# Mutating a nanobody against a streptococcal DUF4160 protein

The starting design is a 124-residue nanobody that sits against the N-terminal stretch and a helical patch of its target, a DUF4160 domain-containing protein from Streptococcus.

Target: MPTLYLNHGLRIYINNREKGHNKPHVHVLYRDEDYSFAFDGEQLAGGKLPRKQLKEVRLYLENHQDYLNELWQSDF

Starting design: DVQLVESGGGLVQPGGSLRLSCAASGFTDSIYTMGWFRQAPGKEREFIGAIESIIGRTYYAVSEKGRFTISRDNSKNTLYLQMNSLRPEDTAVYYCAAAEAIVLGGNEGYYDYWGQGTLVTVSS

Numbering runs sequentially along each chain, not by an antibody scheme. The binder's CDR1 meets target Pro2, while CDR2 covers target Tyr67, Glu70, Leu71 and Phe76. CDR3 follows target residues 2 to 6 and also reaches the helix.

All structures and outcomes here are computed, and none is measured in a laboratory. Each variant mutates the template, meaning the best binder design so far.

## 1. Gly109Asp

Binder Gly109, in CDR3, makes no lasting target contact. After Gly109Asp, does the nanobody bind more or less avidly?

Apparently neither: predicted binding is about the same, and the template stays. The aspartate also finds no steady partner, which probably explains this.

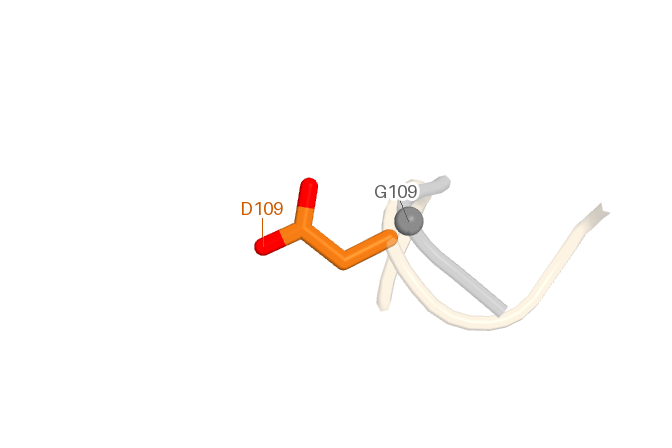
Gly109Asp, with no target residue near enough to draw; close-ups show old side chains in gray, new ones in orange and target residues in blue. Dashes in these pictures mark polar contacts in a single prediction; the description keeps to bonds found in a majority of the models.

## 2. Ile55Leu

Binder Ile55, in CDR2, rests on target Tyr67, Glu70 and Leu71. How does Ile55Leu rank against the template?

Level in predicted binding, so it is not kept. Leucine touches the same residues, and contacts gained and lost elsewhere may cancel out.

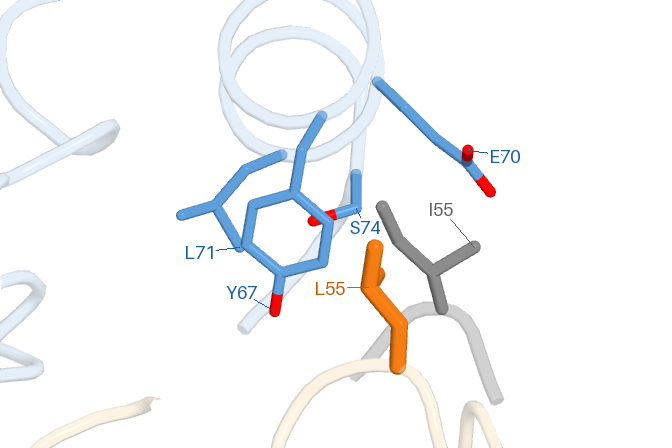
Ile55Leu beside target Tyr67, Glu70 and Leu71.

## 3. Leu104Tyr

Binder Leu104, in CDR3, lies against target His64 and Tyr67. Does Leu104Tyr favor or disfavor complex formation?

It is predicted to disfavor it. No reliable arrangement emerges, but the larger, more polar tyrosine may fit poorly against the helix.

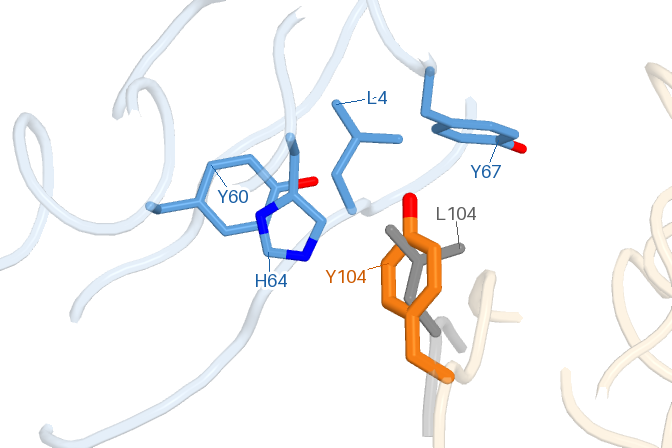
Leu104Tyr near target Leu4, His64 and Tyr67.

## 4. Tyr32Ala and Ile102Asp

Binder Tyr32, in CDR1, touches target Pro2. Binder Ile102, in CDR3, contacts target Pro2, Leu4, Tyr67 and Leu71 and shares a backbone hydrogen bond with target Thr3. Is Tyr32Ala with Ile102Asp affinity-enhancing, affinity-reducing or neutral?

Strongly affinity-reducing, by prediction, with the binder's placement uncertain. Burying a charge among nonpolar groups is probably costly, though losing the ring may matter too.

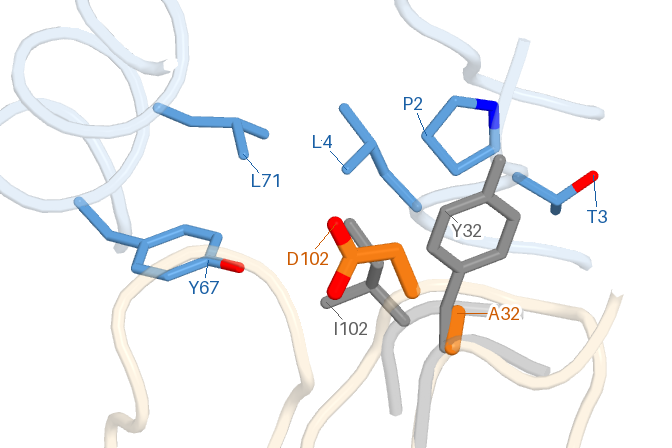
Tyr32Ala and Ile102Asp laid onto the template's pose, with target Pro2, Leu4 and Tyr67.

## 5. Ile54Phe and Tyr110Phe

Binder Ile54, in CDR2, meets target Leu71 and Phe76. Binder Tyr110, in CDR3, touches target Leu6 and hydrogen-bonds to its backbone. What do Ile54Phe and Tyr110Phe do to the strength of the complex?

They greatly weaken it in the model, leaving no trustworthy structure. Crowding at position 54 or the missing hydroxyl at 110 could be responsible.

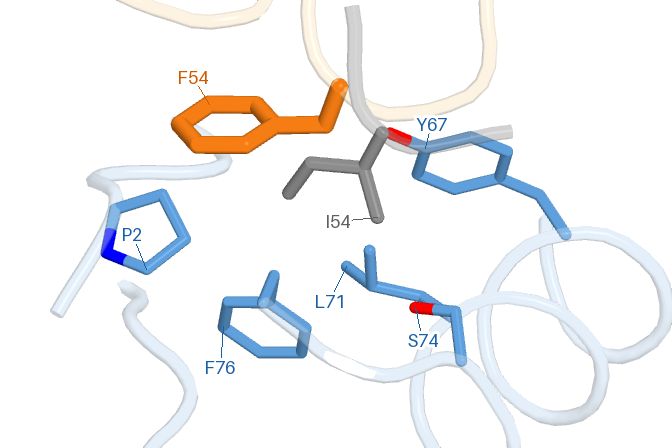
Ile54Phe near target Pro2, Leu71 and Phe76.

## 6. Ile102Val

Binder Ile102 bridges the target's N-terminal stretch and helix. After Ile102Val, does the nanobody bind more or less avidly?

More avidly, the prediction suggests, and this becomes the template. Valine keeps the backbone bond to target Thr3 and still meets target Leu4 and Tyr67. Binder Tyr32, Ile54 and Ala101 gain contacts with target Thr3, Pro2 and Tyr5 respectively, while binder Tyr110 releases target Leu6. Removing one methyl group may let the neighboring loops settle closer.

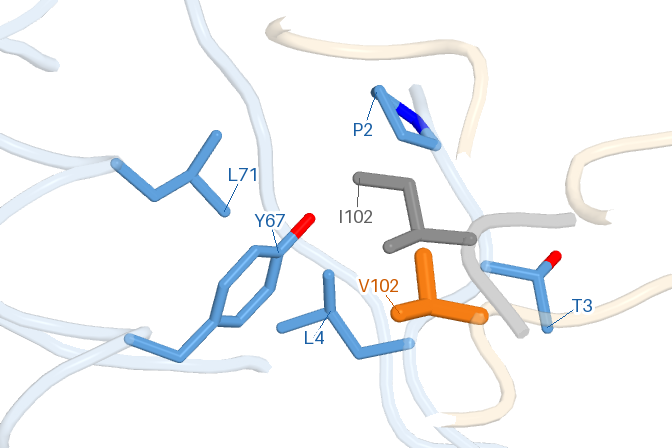
Ile102Val among target Thr3, Leu4 and Tyr67.

## 7. Tyr59Glu and Ala101Ser

Binder Tyr59, in CDR2, grazes target Tyr67, and binder Ala101, in CDR3, sits against target Thr3 and Tyr5. Where does Tyr59Glu with Ala101Ser rank?

Far below the template in predicted binding, and without a dependable structure. Both mutations add polarity, which may suit these packing sites poorly.

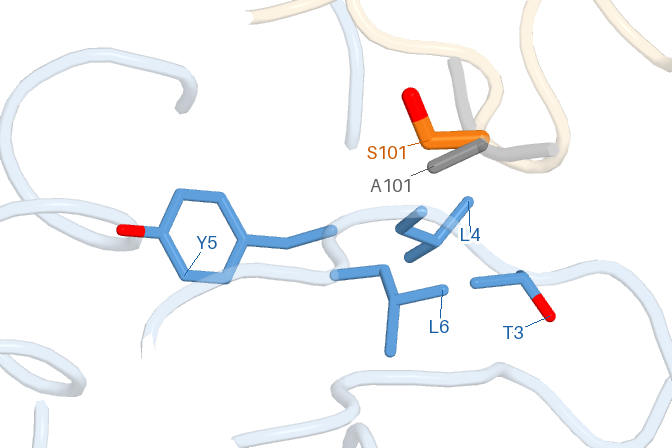
Ala101Ser laid onto the template's pose, with target Thr3 and Tyr5.

## 8. Tyr32Leu and Val102Ile

Binder Tyr32 covers target Pro2 and Thr3, while binder Val102 engages target Thr3, Leu4 and Tyr67. Is complex formation favored by Tyr32Leu with Val102Ile?

No, it is heavily disfavored in the calculation. Leucine reaches only target Pro2, isoleucine misses target Leu4, and binder Ala101 loses target Tyr5. Restoring isoleucine presumably undoes the earlier gain, and removing the ring may add to the cost.

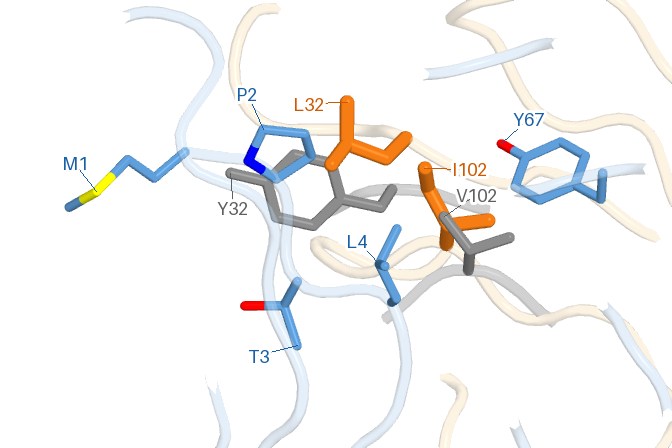
Tyr32Leu and Val102Ile with target Pro2, Thr3, Leu4 and Tyr67.

## 9. Tyr32Leu and Arg57Tyr

Binder Tyr32 rests on target Pro2 and Thr3. Binder Arg57, in CDR2, leans on target Tyr67 and forms a salt bridge with target Glu70. Do Tyr32Leu and Arg57Tyr enhance or reduce affinity?

They sharply reduce predicted affinity. The new tyrosine touches both helix residues but cannot pair charges, and leucine loses target Thr3. Either loss may outweigh a new hydrogen bond from binder Tyr110 to target Asn7.

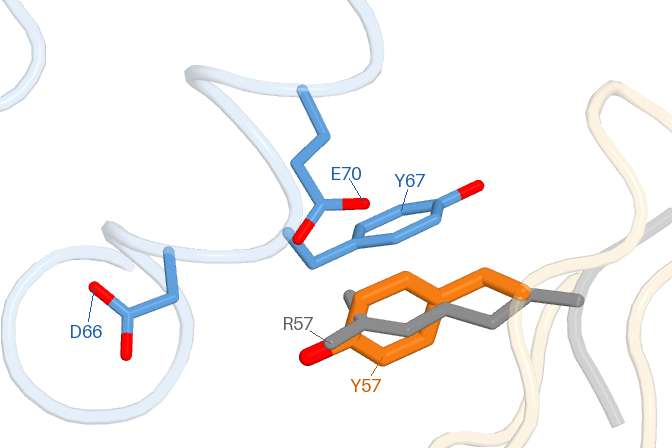
Arg57Tyr facing target Asp66, Tyr67 and Glu70.

## 10. Val102Ile and Tyr110Glu

Binder Val102 nestles against target Leu4 and Tyr67, while binder Tyr110 only brushes target Tyr5 and Asn7. How do Val102Ile and Tyr110Glu affect the complex's strength?

The modelled complex is much weaker. Isoleucine again misses target Leu4, binder Ala101 loses target Tyr5, and glutamate has no stable partner. The isoleucine probably accounts for at least part of the drop.

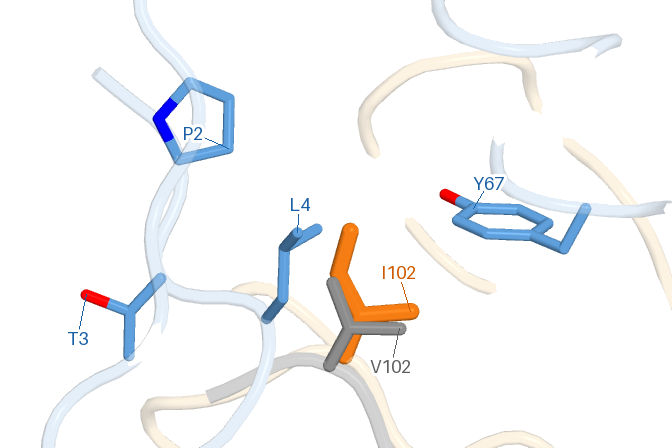
Val102Ile beside target Thr3, Leu4 and Tyr67.

## 11. Tyr32Asp and Tyr59Trp

Binder Tyr32 contacts target Pro2 and Thr3, and binder Tyr59 skims target Tyr67. Is binding more or less avid after Tyr32Asp and Tyr59Trp?

Far less avid, by prediction. Aspartate hardly reaches target Thr3, tryptophan still only skims target Tyr67, and binder Ala101 loses target Tyr5. Aromatic rings stack well on proline, so losing that pairing is a plausible cause.

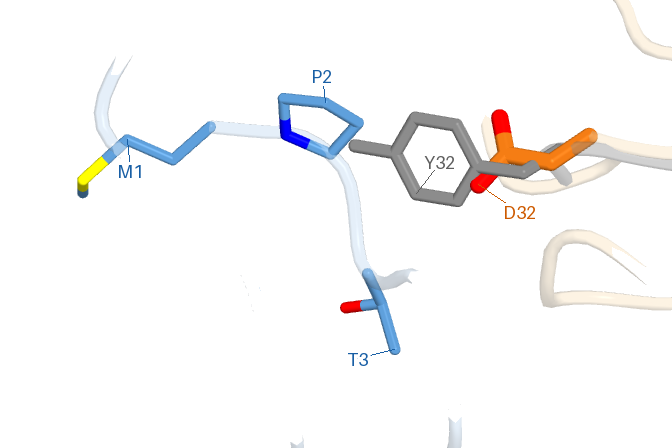
Tyr32Asp near target Met1, Pro2 and Thr3.

## 12. Val102Phe

Binder Val102 fits against target Leu4 and Tyr67. How does Val102Phe rank against the template?

Far below it in computed binding. The new contacts are uncertain, but a site that prefers valine to isoleucine probably lacks room for a phenyl ring.

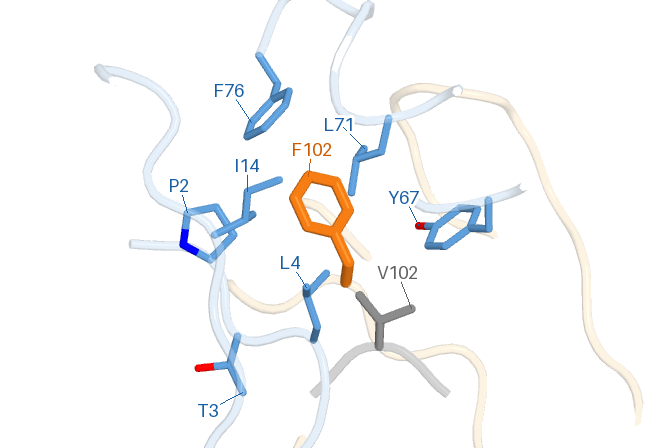
Val102Phe among target Leu4, Tyr67, Leu71 and Phe76.

## 13. Arg57Tyr and Ala99Pro

Binder Arg57 pairs with target Glu70, whereas binder Ala99, in CDR3, has no regular target contact. Do Arg57Tyr and Ala99Pro favor complex formation?

They strongly disfavor it in the model. Tyrosine lies on target Tyr67 and Glu70 without a salt bridge, and binder Tyr32 loses target Pro2 and Thr3. Proline gains no contact but might distort CDR3, so either mutation could contribute.

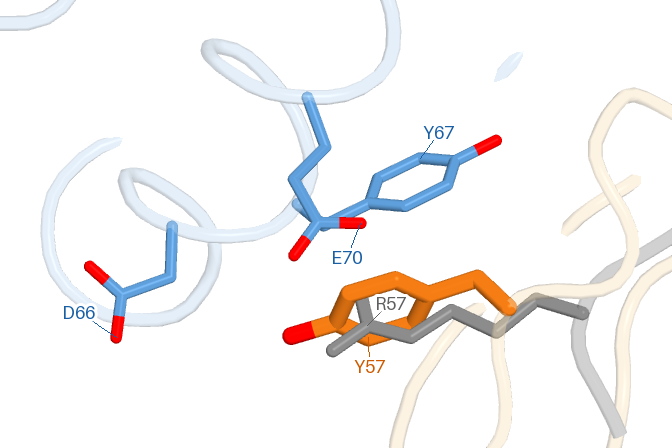
Arg57Tyr alongside target Asp66, Tyr67 and Glu70.

## 14. Ile55Lys

Binder Ile55 now touches target Tyr67 and Glu70. Is Ile55Lys affinity-enhancing, affinity-reducing or neutral?

It is predicted to be severely affinity-reducing, and the binder cannot be placed reliably. Despite the nearby negative charge, this position seems to need nonpolar packing, which isoleucine and leucine both supply.

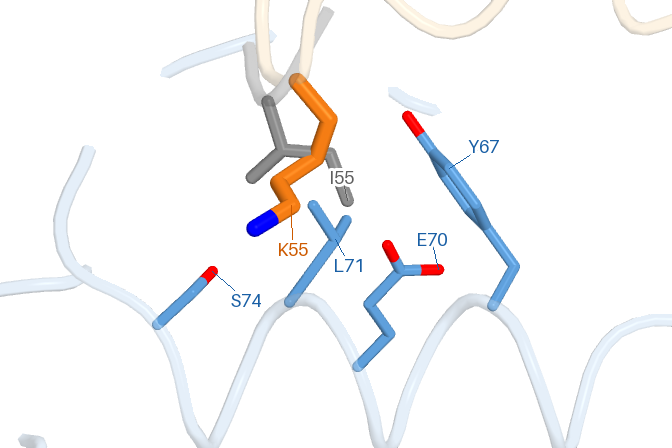
Ile55Lys near target Tyr67, Glu70 and Leu71.

## 15. Ile54Tyr and Ile55Val

Binder Ile54 contacts target Pro2, Leu71 and Phe76, and binder Ile55 contacts target Tyr67 and Glu70. What do Ile54Tyr and Ile55Val do to the complex?

They greatly lower its predicted strength and leave its geometry unclear. Both variants with a ring at 54 fare badly, suggesting crowding, although neither tests it alone.

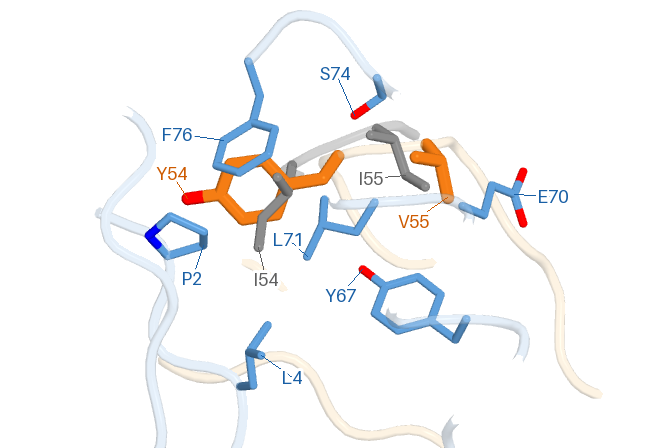
Ile54Tyr and Ile55Val with target Pro2, Tyr67, Glu70, Leu71 and Phe76.

## 16. Glu100Lys and Tyr110Asp

In CDR3, binder Glu100 lightly brushes target Thr3 and Leu6, as binder Tyr110 does target Tyr5 and Asn7. After Glu100Lys and Tyr110Asp, is binding more or less avid?

More avid, by prediction, and both join Val102 in the template. Lysine lies against target Leu6, while aspartate makes no lasting contact. Lysine's long hydrocarbon stem may help, but the two effects cannot be separated.

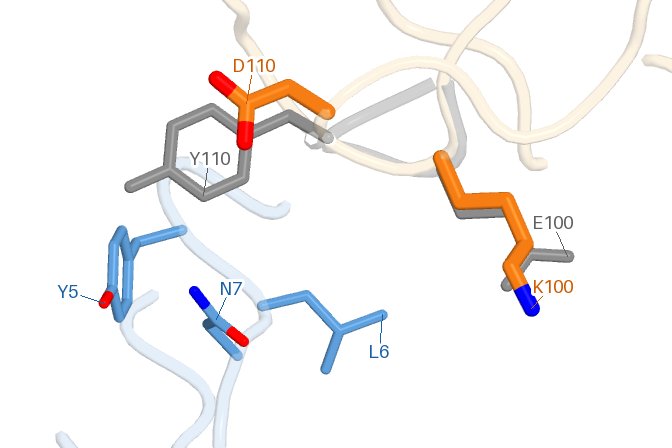
Glu100Lys and Tyr110Asp near target Tyr5, Leu6 and Asn7.

## 17. Ala101Leu

Binder Ala101 tucks against target Thr3 and Tyr5. Where does Ala101Leu rank?

Far below the template in predicted binding. Leucine touches target Thr3 and Leu6, while binder Lys100 loses target Leu6 and binder Tyr32 loses target Thr3. The extra bulk probably displaces these neighbors.

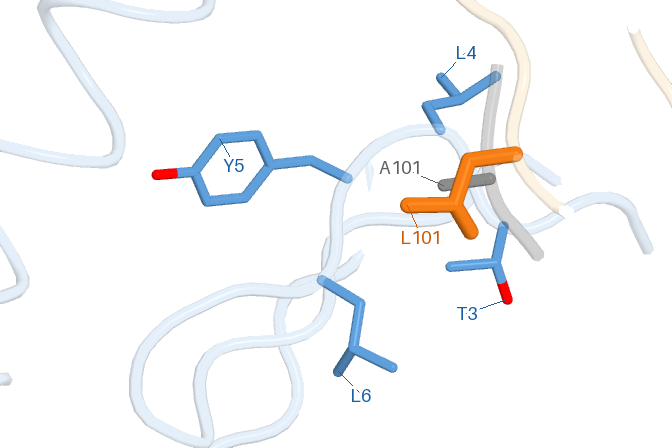
Ala101Leu against target Thr3, Tyr5 and Leu6.

## 18. Ile54Val and Arg57Lys

Binder Ile54 meets target Pro2, Leu71 and Phe76, and binder Arg57 engages target Tyr67 and Glu70. Is complex formation favored or disfavored by Ile54Val with Arg57Lys?

Favored in the calculation, and both are kept. Valine retains the same partners, while lysine preserves the salt bridge and adds packing against target Glu70. Smaller side chains of similar chemistry may fit more snugly, though neither is tested alone.

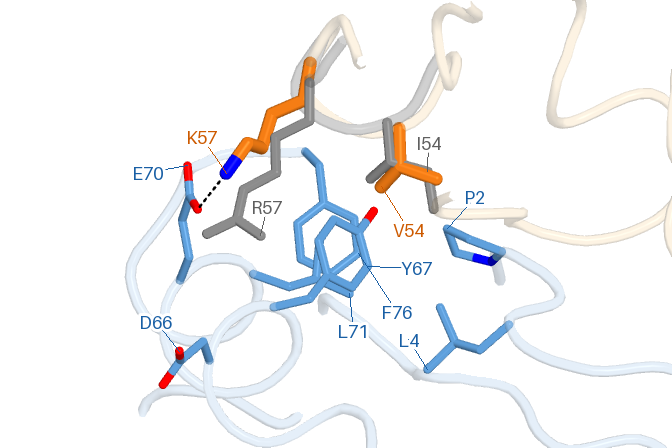
Ile54Val and Arg57Lys with target Pro2, Tyr67, Glu70, Leu71 and Phe76.

## Which design ranks best?

The design carrying Ile54Val, Arg57Lys, Glu100Lys, Ile102Val and Tyr110Asp ranks far above the start in predicted binding, and its interface is modelled with confidence.

Final design: DVQLVESGGGLVQPGGSLRLSCAASGFTDSIYTMGWFRQAPGKEREFIGAIESVIGKTYYAVSEKGRFTISRDNSKNTLYLQMNSLRPEDTAVYYCAAAKAVVLGGNEGDYDYWGQGTLVTVSS

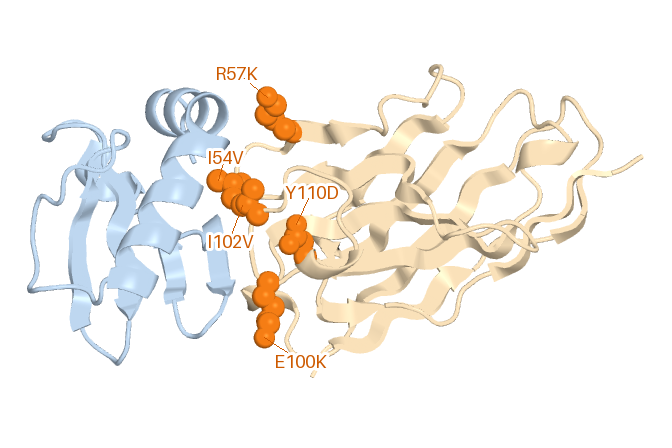
The final complex, with the target pale blue, the binder pale orange and side chains that differ from the start as orange spheres.

## What does this target want from a binder?

Along the target's N-terminal stretch, the predictions favor compact side chains. Binder Val102 bonds to the backbone of target Thr3 and fits against target Leu4 and Tyr67, with a small Ala101 beside it. Binder Tyr32 covers target Pro2 and Thr3 with its ring, and the long binder Lys100 reaches target Leu6.

On the helix, they favor surrounding target Tyr67 with aliphatic binder residues at 55 and 104 and a hydrogen bond from binder Glu52, which no variant tests. A positive charge at binder position 57 pairs with target Glu70, and a modest aliphatic residue at 54 meets target Pro2, Leu71 and Phe76.

Single mutations argue against extra bulk at binder positions 101, 102 and 104, and against lysine at 55. Paired mutations suggest, less firmly, avoiding a ring at 54, a charge at 102, and the loss of either the ring at 32 or the salt bridge at 57.